The target, a DUF2771 family protein from Sciscionella, has this sequence: MRRYLLPVILGSLLLLTACSAPKPGVSAFTDGDSVRMEPLQYCDVQGTNCTQNGNAAGRLEAVPGKPVQISVDGEISDAPWRVEYRMLDDAGNLSAACSPLYLPGQQFSYTVRPPQGQRLQLINVYQLGGRVTVGPRGVEFGVRGTWTALTAPGAQLPKPGEALCPNVSS

The starting design, an 81-residue minibinder, has this one: QISKESLAQFIFTVLVYAAQNMQELENEGFSFKSADSDSEVGKLAKKAFKLIAKIKKKKGGDEVELNDDDLYEIGKEFEEQ

Predicted starting complex, target first:
Amino acid sequence: MRRYLLPVILGSLLLLTACSAPKPGVSAFTDGDSVRMEPLQYCDVQGTNCTQNGNAAGRLEAVPGKPVQISVDGEISDAPWRVEYRMLDDAGNLSAACSPLYLPGQQFSYTVRPPQGQRLQLINVYQLGGRVTVGPRGVEFGVRGTWTALTAPGAQLPKPGEALCPNVSS
Amino acid sequence: QISKESLAQFIFTVLVYAAQNMQELENEGFSFKSADSDSEVGKLAKKAFKLIAKIKKKKGGDEVELNDDDLYEIGKEFEEQ
């Protein structure tokens, strides 16, 4: 009897030590609704030991004429970060826009304001880090973390490596 | 008192800013090689890419990938000027 209790207790302690710290999140708010997103991809500071979660995208239906407020956890703003968003016009043409690149500690939020006649489809937040590649085609920066909000019915996740902001590679 | 990770992150941040501002500067008539203007961005860009060119020459090839250790080594040379 006592011999079985010791293995159970040791096993339980191992399970407790296997818990990892929560990954940082991004919150999106519009028209009284909000969503908090875990990362689709998140790496350590060196850009290694990456995890993937294809189910982590948030859904938050954007309302024409209303902005979407993006807020990042402090840990995301410990490295350079930016927002990319994609839109459709009435003819179904896809376009993208990018926020400025924010320095560590510079700010913790960004407001997405699609131009009139553009319907917001998705919002990506990128935290940069890990690797820098310099070659004949210029400079590319690695992505340490990716958060996505799907902001329209039927919007789909971008394909891997489909970042549209300059100097970003996934 | 700067840790290895903090120095590497600082250099990464400098390179990100330099690359972004150089692209904007090119749109306003600056080029990558002409980023020797008196602006703080131009000075940082020039210094950063001179250090990268040294690393590229040392490693060989048409392309160089810099990891955290490489960024740290750049940061050490950046301070020792």

The site combines target strand residues, including Leu128, Val132, Val134, Val139 and Phe141, with loops bearing Val45, Gln46, Pro80, Leu101 and Leu103. The binder lays its first helix across this largely nonpolar surface and pairs a short strand with the target's Val132 to Val134. All structures and outcomes here are computed rather than measured, with each mutation's effect inferred from how a model rates the predicted interface.

Gln23→Lys/Asp62→Leu brings a large predicted loss relative to the starting design. In the binder's first helix, Gln23 rests against the target's Pro166, while Asp62, in a loop, meets the target's Pro136. One mutation adds a positive charge and the other removes a negative one, but the model cannot place the mutant reliably, so their effects cannot be separated.

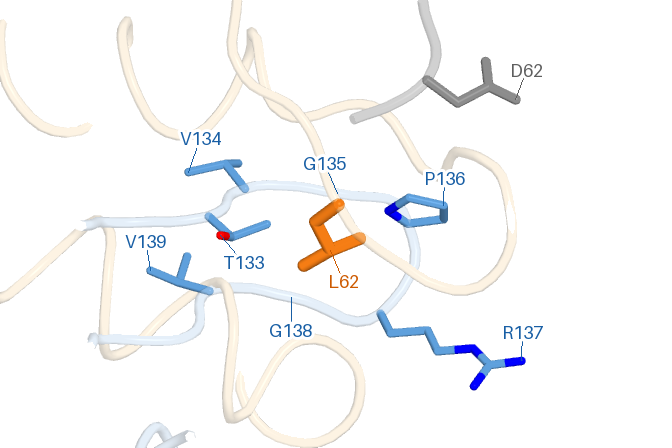
Asp62→Leu near the target's Pro136, overlaid on the earlier pose, with the old side chain gray, the new one orange and target residues blue. The close-ups each come from a single predicted structure, whose polar contacts are dashed; the discussion ignores those that don't recur across predictions.

Phe12→Leu/Val64→Ile is expected to hurt badly. Phe12, in the first helix, spans the target's Pro80, Leu128, Gly129, Val132 and Phe141, whereas leucine keeps only Pro80 and Phe141. In the binder's strand, Ile64 retains the backbone hydrogen bond to the target's Val134 and adds packing there. Losing the broad aromatic ring is a plausible cause, though this pair cannot establish it.

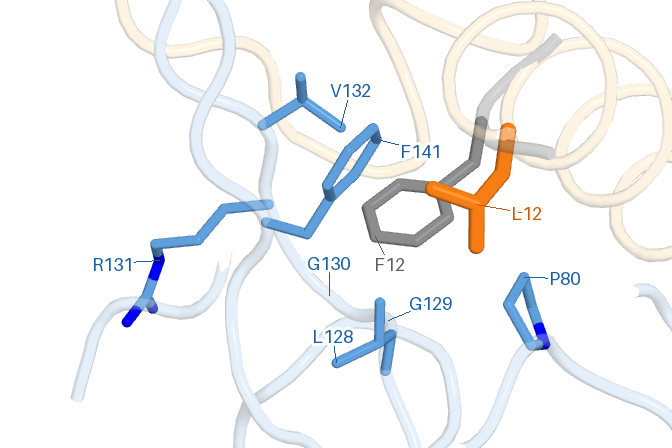
Phe12→Leu among the target's Pro80, Leu128, Val132 and Phe141.

With Glu5→His/Glu65→Trp, the design is far less likely to bind, by the model. Glu5, early in the first helix, hydrogen-bonds to the target's Gln46, and Glu65, in the strand, forms a salt bridge with the target's Arg131. Removing both carboxylates may cost these polar links, but the mutant has no dependable pose to inspect.

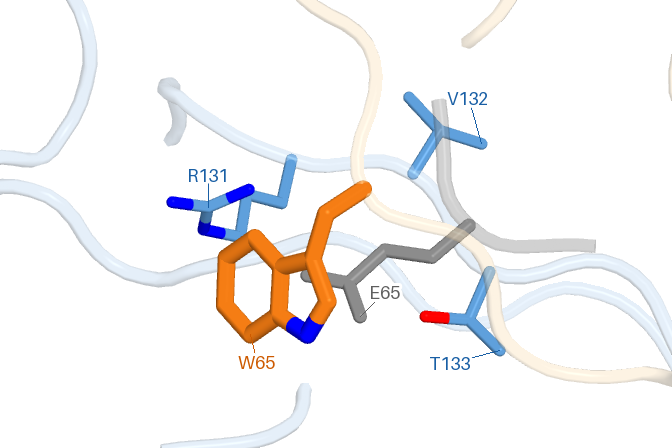
Glu65→Trp beside the target's Arg131, overlaid on the earlier pose.

Val64→Ile on its own gives a predicted loss. The backbone hydrogen bond to the target's Val134 survives, and the contacts do not explain why an extra methyl group should matter. The drop is smaller than with Phe12→Leu included, suggesting that both mutations contributed to that earlier result.

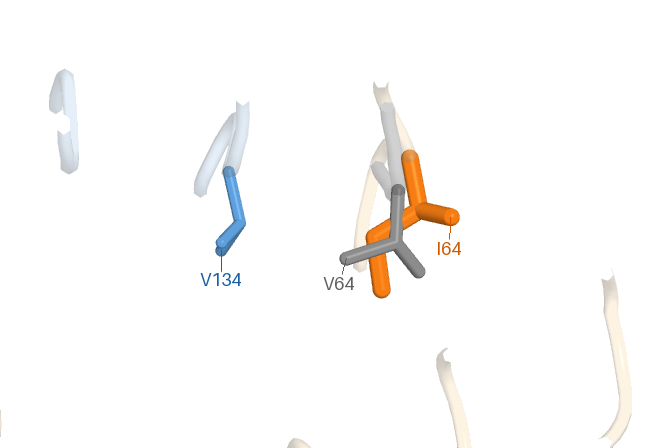
Val64→Ile next to the target's Val134.

For Glu65→Arg/Leu66→Pro, the predicted loss is large, and no reliable complex emerges. Arginine puts a positive charge where Glu65 paired with the target's Arg131. Leu66 packs against the target's Val132 and hydrogen-bonds to its backbone, whereas proline lacks an amide hydrogen and fits strands poorly. Either change could disrupt the pairing.

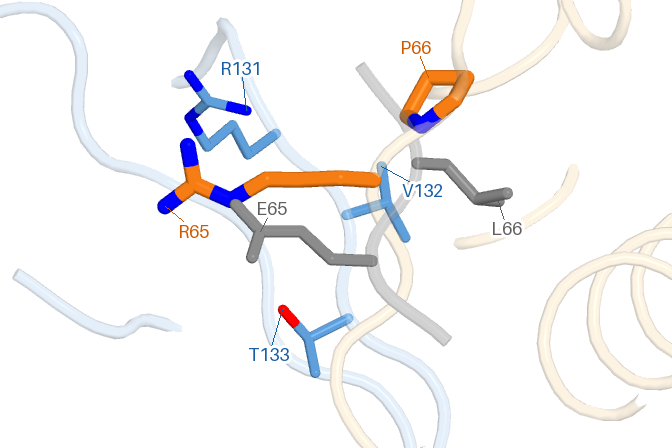
Glu65→Arg/Leu66→Pro along the target's Arg131, Val132 and Thr133, overlaid on the earlier pose.

Phe12→Ser/Glu63→Trp is also expected to hurt severely. Small, polar serine cannot cover the nonpolar patch under Phe12, and tryptophan adds bulk to the binder loop where Glu63 meets the target's Thr133 and Gly135. The mutant's placement is uncertain, so both explanations remain inferences.

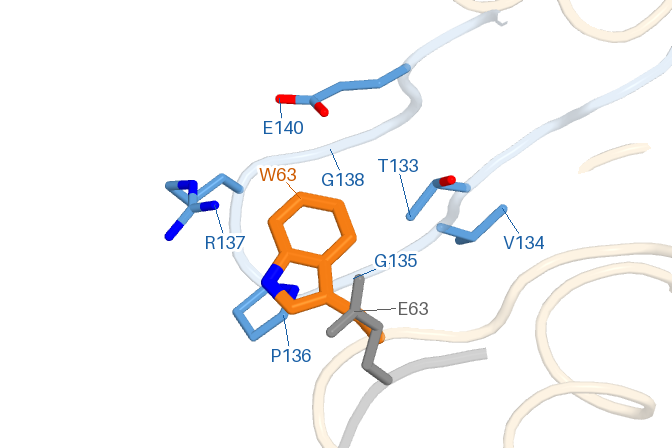
Glu63→Trp near the target's Thr133 and Gly135.

Asp68→Phe yields a predicted gain and is carried forward in the best design so far. In the binder's third helix, Asp68 packed against the target's Gln46. Phenylalanine keeps that contact, reaches the target's Val45 and makes a backbone hydrogen bond with its Gly130, although the binder's Glu63 loses touch with Gly135. A ring probably suits the nonpolar valine better than a carboxylate does. The new hydrogen bond involves only main-chain atoms, so it suggests a shift in how the backbone sits.

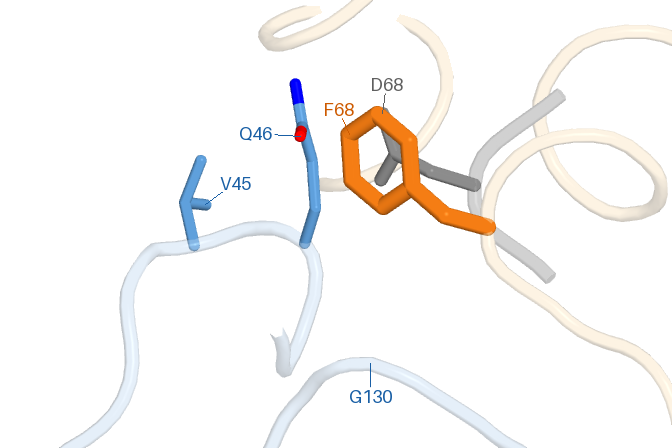
Asp68→Phe with the target's Val45, Gln46 and Gly130.

Gln9→Val/Asp62→Phe makes binding much less likely, by the model. Gln9, in the first helix, lay against the target's Val45, which the shorter valine only grazes. Phe62 gives up the contact with the target's Pro136 and merely brushes its Val134. Both side chains become more hydrophobic, yet neither finds a snug fit.

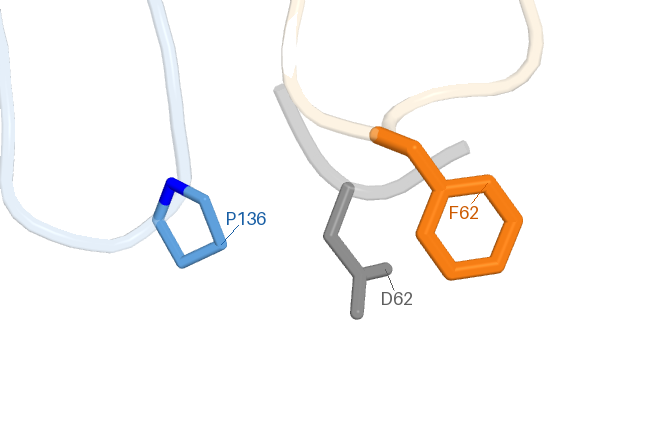
Asp62→Phe near the target's Pro136.

Phe12→Asn carries a large predicted loss. Asparagine stays near the same target residues, including Pro80, Leu128, Val132 and Phe141, but makes only glancing contact. This single mutation isolates position 12, and a short polar amide apparently cannot replace the ring on so nonpolar a surface.

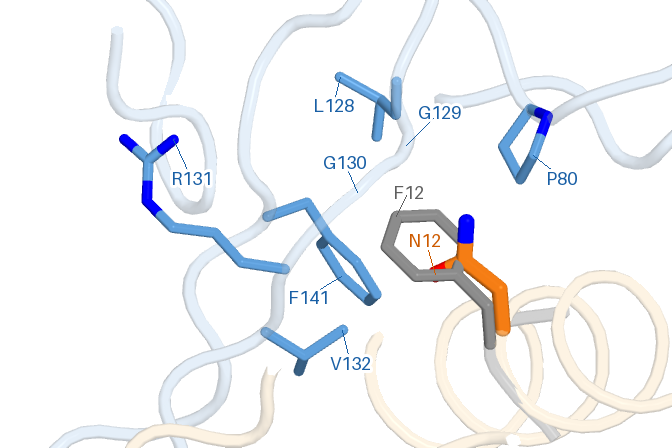
Phe12→Asn facing the target's Pro80, Leu128, Val132 and Phe141.

Leu66→Trp/Phe68→Ser is expected to hurt greatly, and the model settles on no trustworthy pose. Serine removes the ring that lay against the target's Val45 and Gln46. Tryptophan may also crowd the strand where Leu66 hydrogen-bonds to the target's Val132, so the loss cannot be assigned to either mutation.

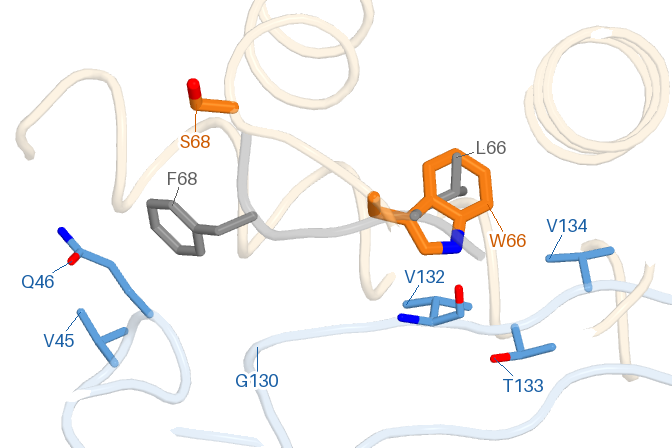
Leu66→Trp/Phe68→Ser near the target's Val45, Gln46 and Val132, overlaid on the earlier pose.

Thr13→Asn/Ala19→Val is expected to help, and both mutations join Phe68 in the best design so far. Both lie in the first helix. Asn13 keeps threonine's contact with the target's Pro104 and adds Pro80. Where Ala19 met the target's Phe141, valine also reaches Val139 and Asn167. Fuller packing may explain the gain, but neither mutation is tested alone.

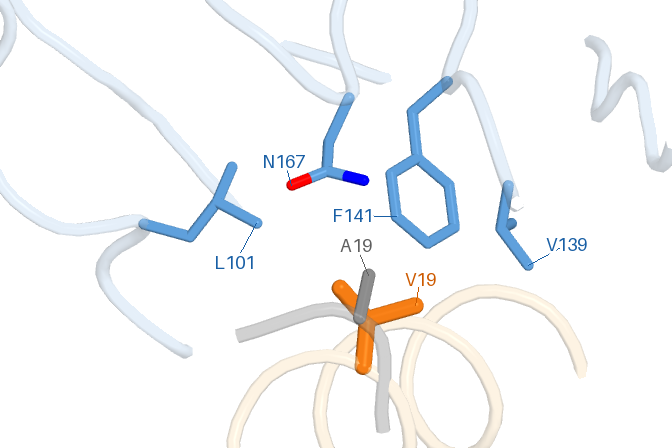
Ala19→Val among the target's Val139, Phe141 and Asn167.

On this updated background, Phe12→Asn gives a predicted loss. Asparagine once more skims the target patch around Pro80, Leu128 and Phe141 that the ring covered. The drop is milder than before, perhaps because contacts at positions 13 and 19 compensate in part.

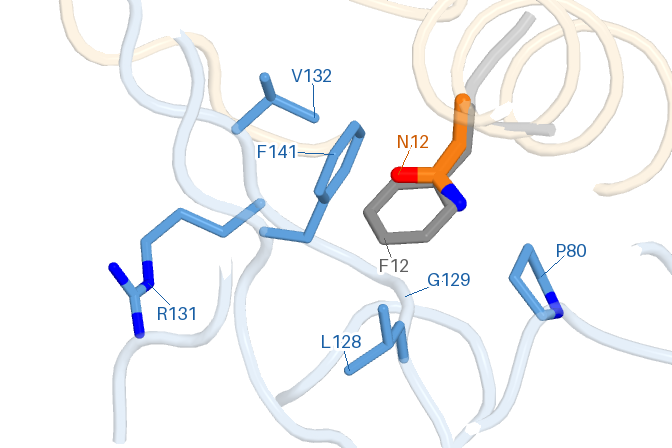
Phe12→Asn near the target's Pro80, Leu128 and Phe141, with the old binder overlaid on the new pose.

Tyr17→Phe leaves the prediction essentially unchanged and is not kept. Either ring packs from the first helix against the target's Leu103, so the tyrosine hydroxyl seems dispensable.

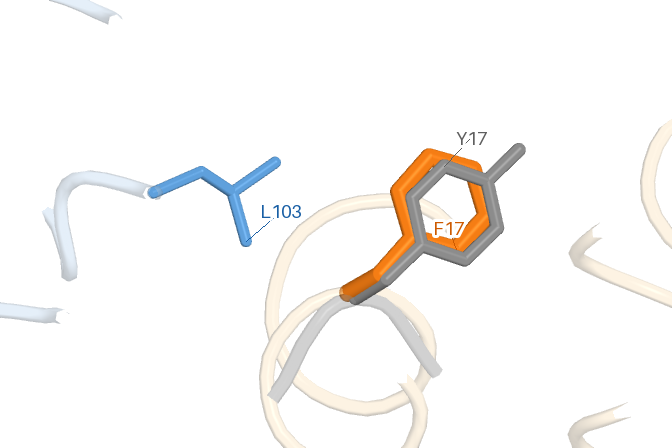
Tyr17→Phe against the target's Leu103.

Phe10→Tyr/Leu25→Phe makes little predicted difference and is set aside. Both positions are in the first helix, and position 10 has no lasting target contact with either ring. Unlike leucine, Phe25 reaches the target's Val139, while the binder's Gln20 and Phe30 pick up the target's Pro100 and Val134, respectively. Additional contacts need not mean a better prediction.

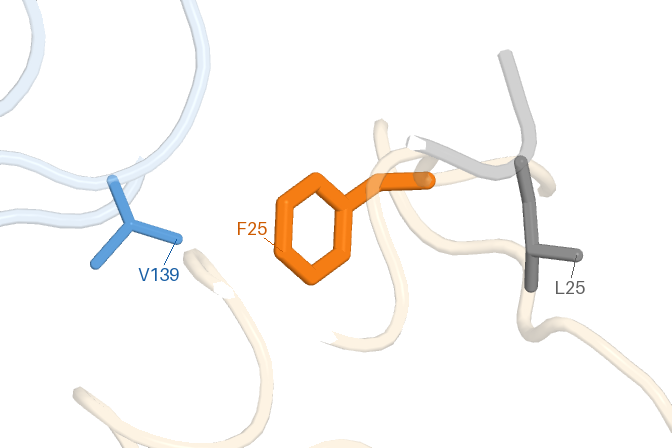
Leu25→Phe near the target's Val139, with the old binder overlaid on the new pose.

Gln20→Ala is about as likely to bind, by the model, and is not adopted. Shortening this first-helix side chain nearly removes its contact with the target's Leu101. The binder's Val19 now reaches that leucine and its Phe30 meets the target's Val139, which may offset the change.

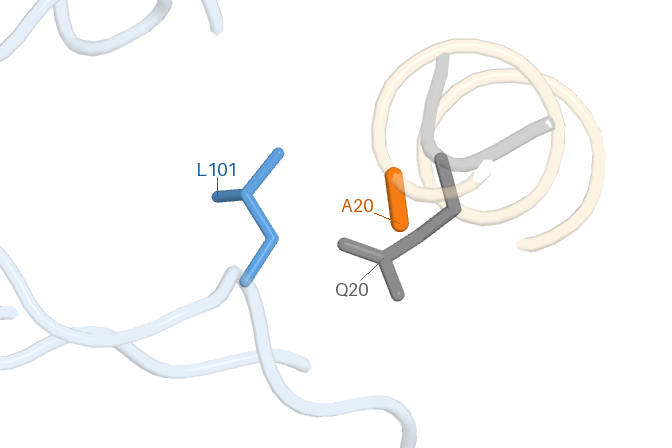
Gln20→Ala beside the target's Leu101.

Val19→Met/Lys56→Glu produces a large predicted loss. Methionine keeps the target's Val139 and Phe141 but loses Asn167. In the second helix, Glu56 presses on the target's Val134, which lysine only grazed. A flexible methionine may fit less well than compact valine, or a carboxylate may be unwelcome beside Val134, but the pair cannot distinguish these possibilities.

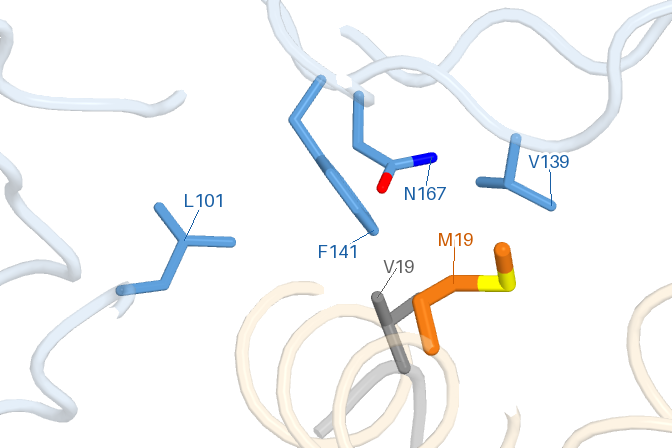
Val19→Met among the target's Val139, Phe141 and Asn167.

The best design overall carries Thr13→Asn/Ala19→Val/Asp68→Phe. Its interface is confidently modelled, and it represents a large predicted gain over the start: QISKESLAQFIFNVLVYAVQNMQELENEGFSFKSADSDSEVGKLAKKAFKLIAKIKKKKGGDEVELNFDDLYEIGKEFEEQ

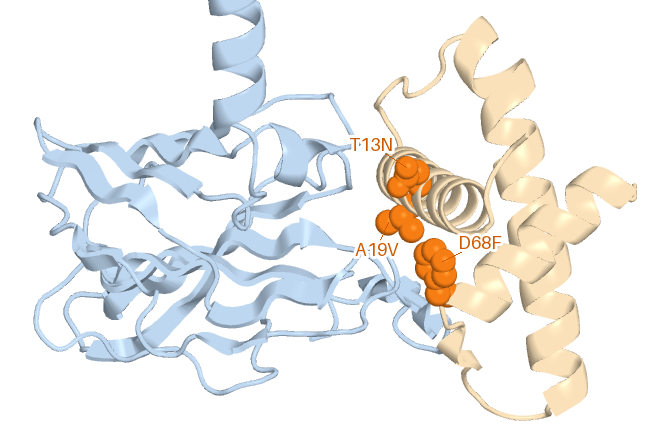
The final complex, with the target pale blue, the binder pale orange and side chains that differ from the start shown as orange spheres.

The predictions favor a binder whose first helix covers the target's nonpolar surface. Its best-supported anchor is a large aromatic side chain at position 12, over the target's Pro80, Leu128, Val132 and Phe141, with the binder's Leu15 and Val16 packing alongside. Asn13 and compact Val19 are favored as a pair. Position 17 accepts either phenylalanine or tyrosine, and position 20 tolerates alanine.

The predictions also favor preserving the binder's strand, with Val64 and Leu66 hydrogen-bonded to the target backbone and Glu65 beside the target's Arg131. Just beyond it, phenylalanine is preferred to aspartate at position 68, against the target's Val45 and Gln46. The clearest things to avoid are a small polar residue at position 12 and isoleucine at 64. Hydrophobic replacements at 62 and 63, loss of Glu65, and proline or tryptophan at 66 also warrant caution, although each appears only alongside another mutation in a large predicted loss.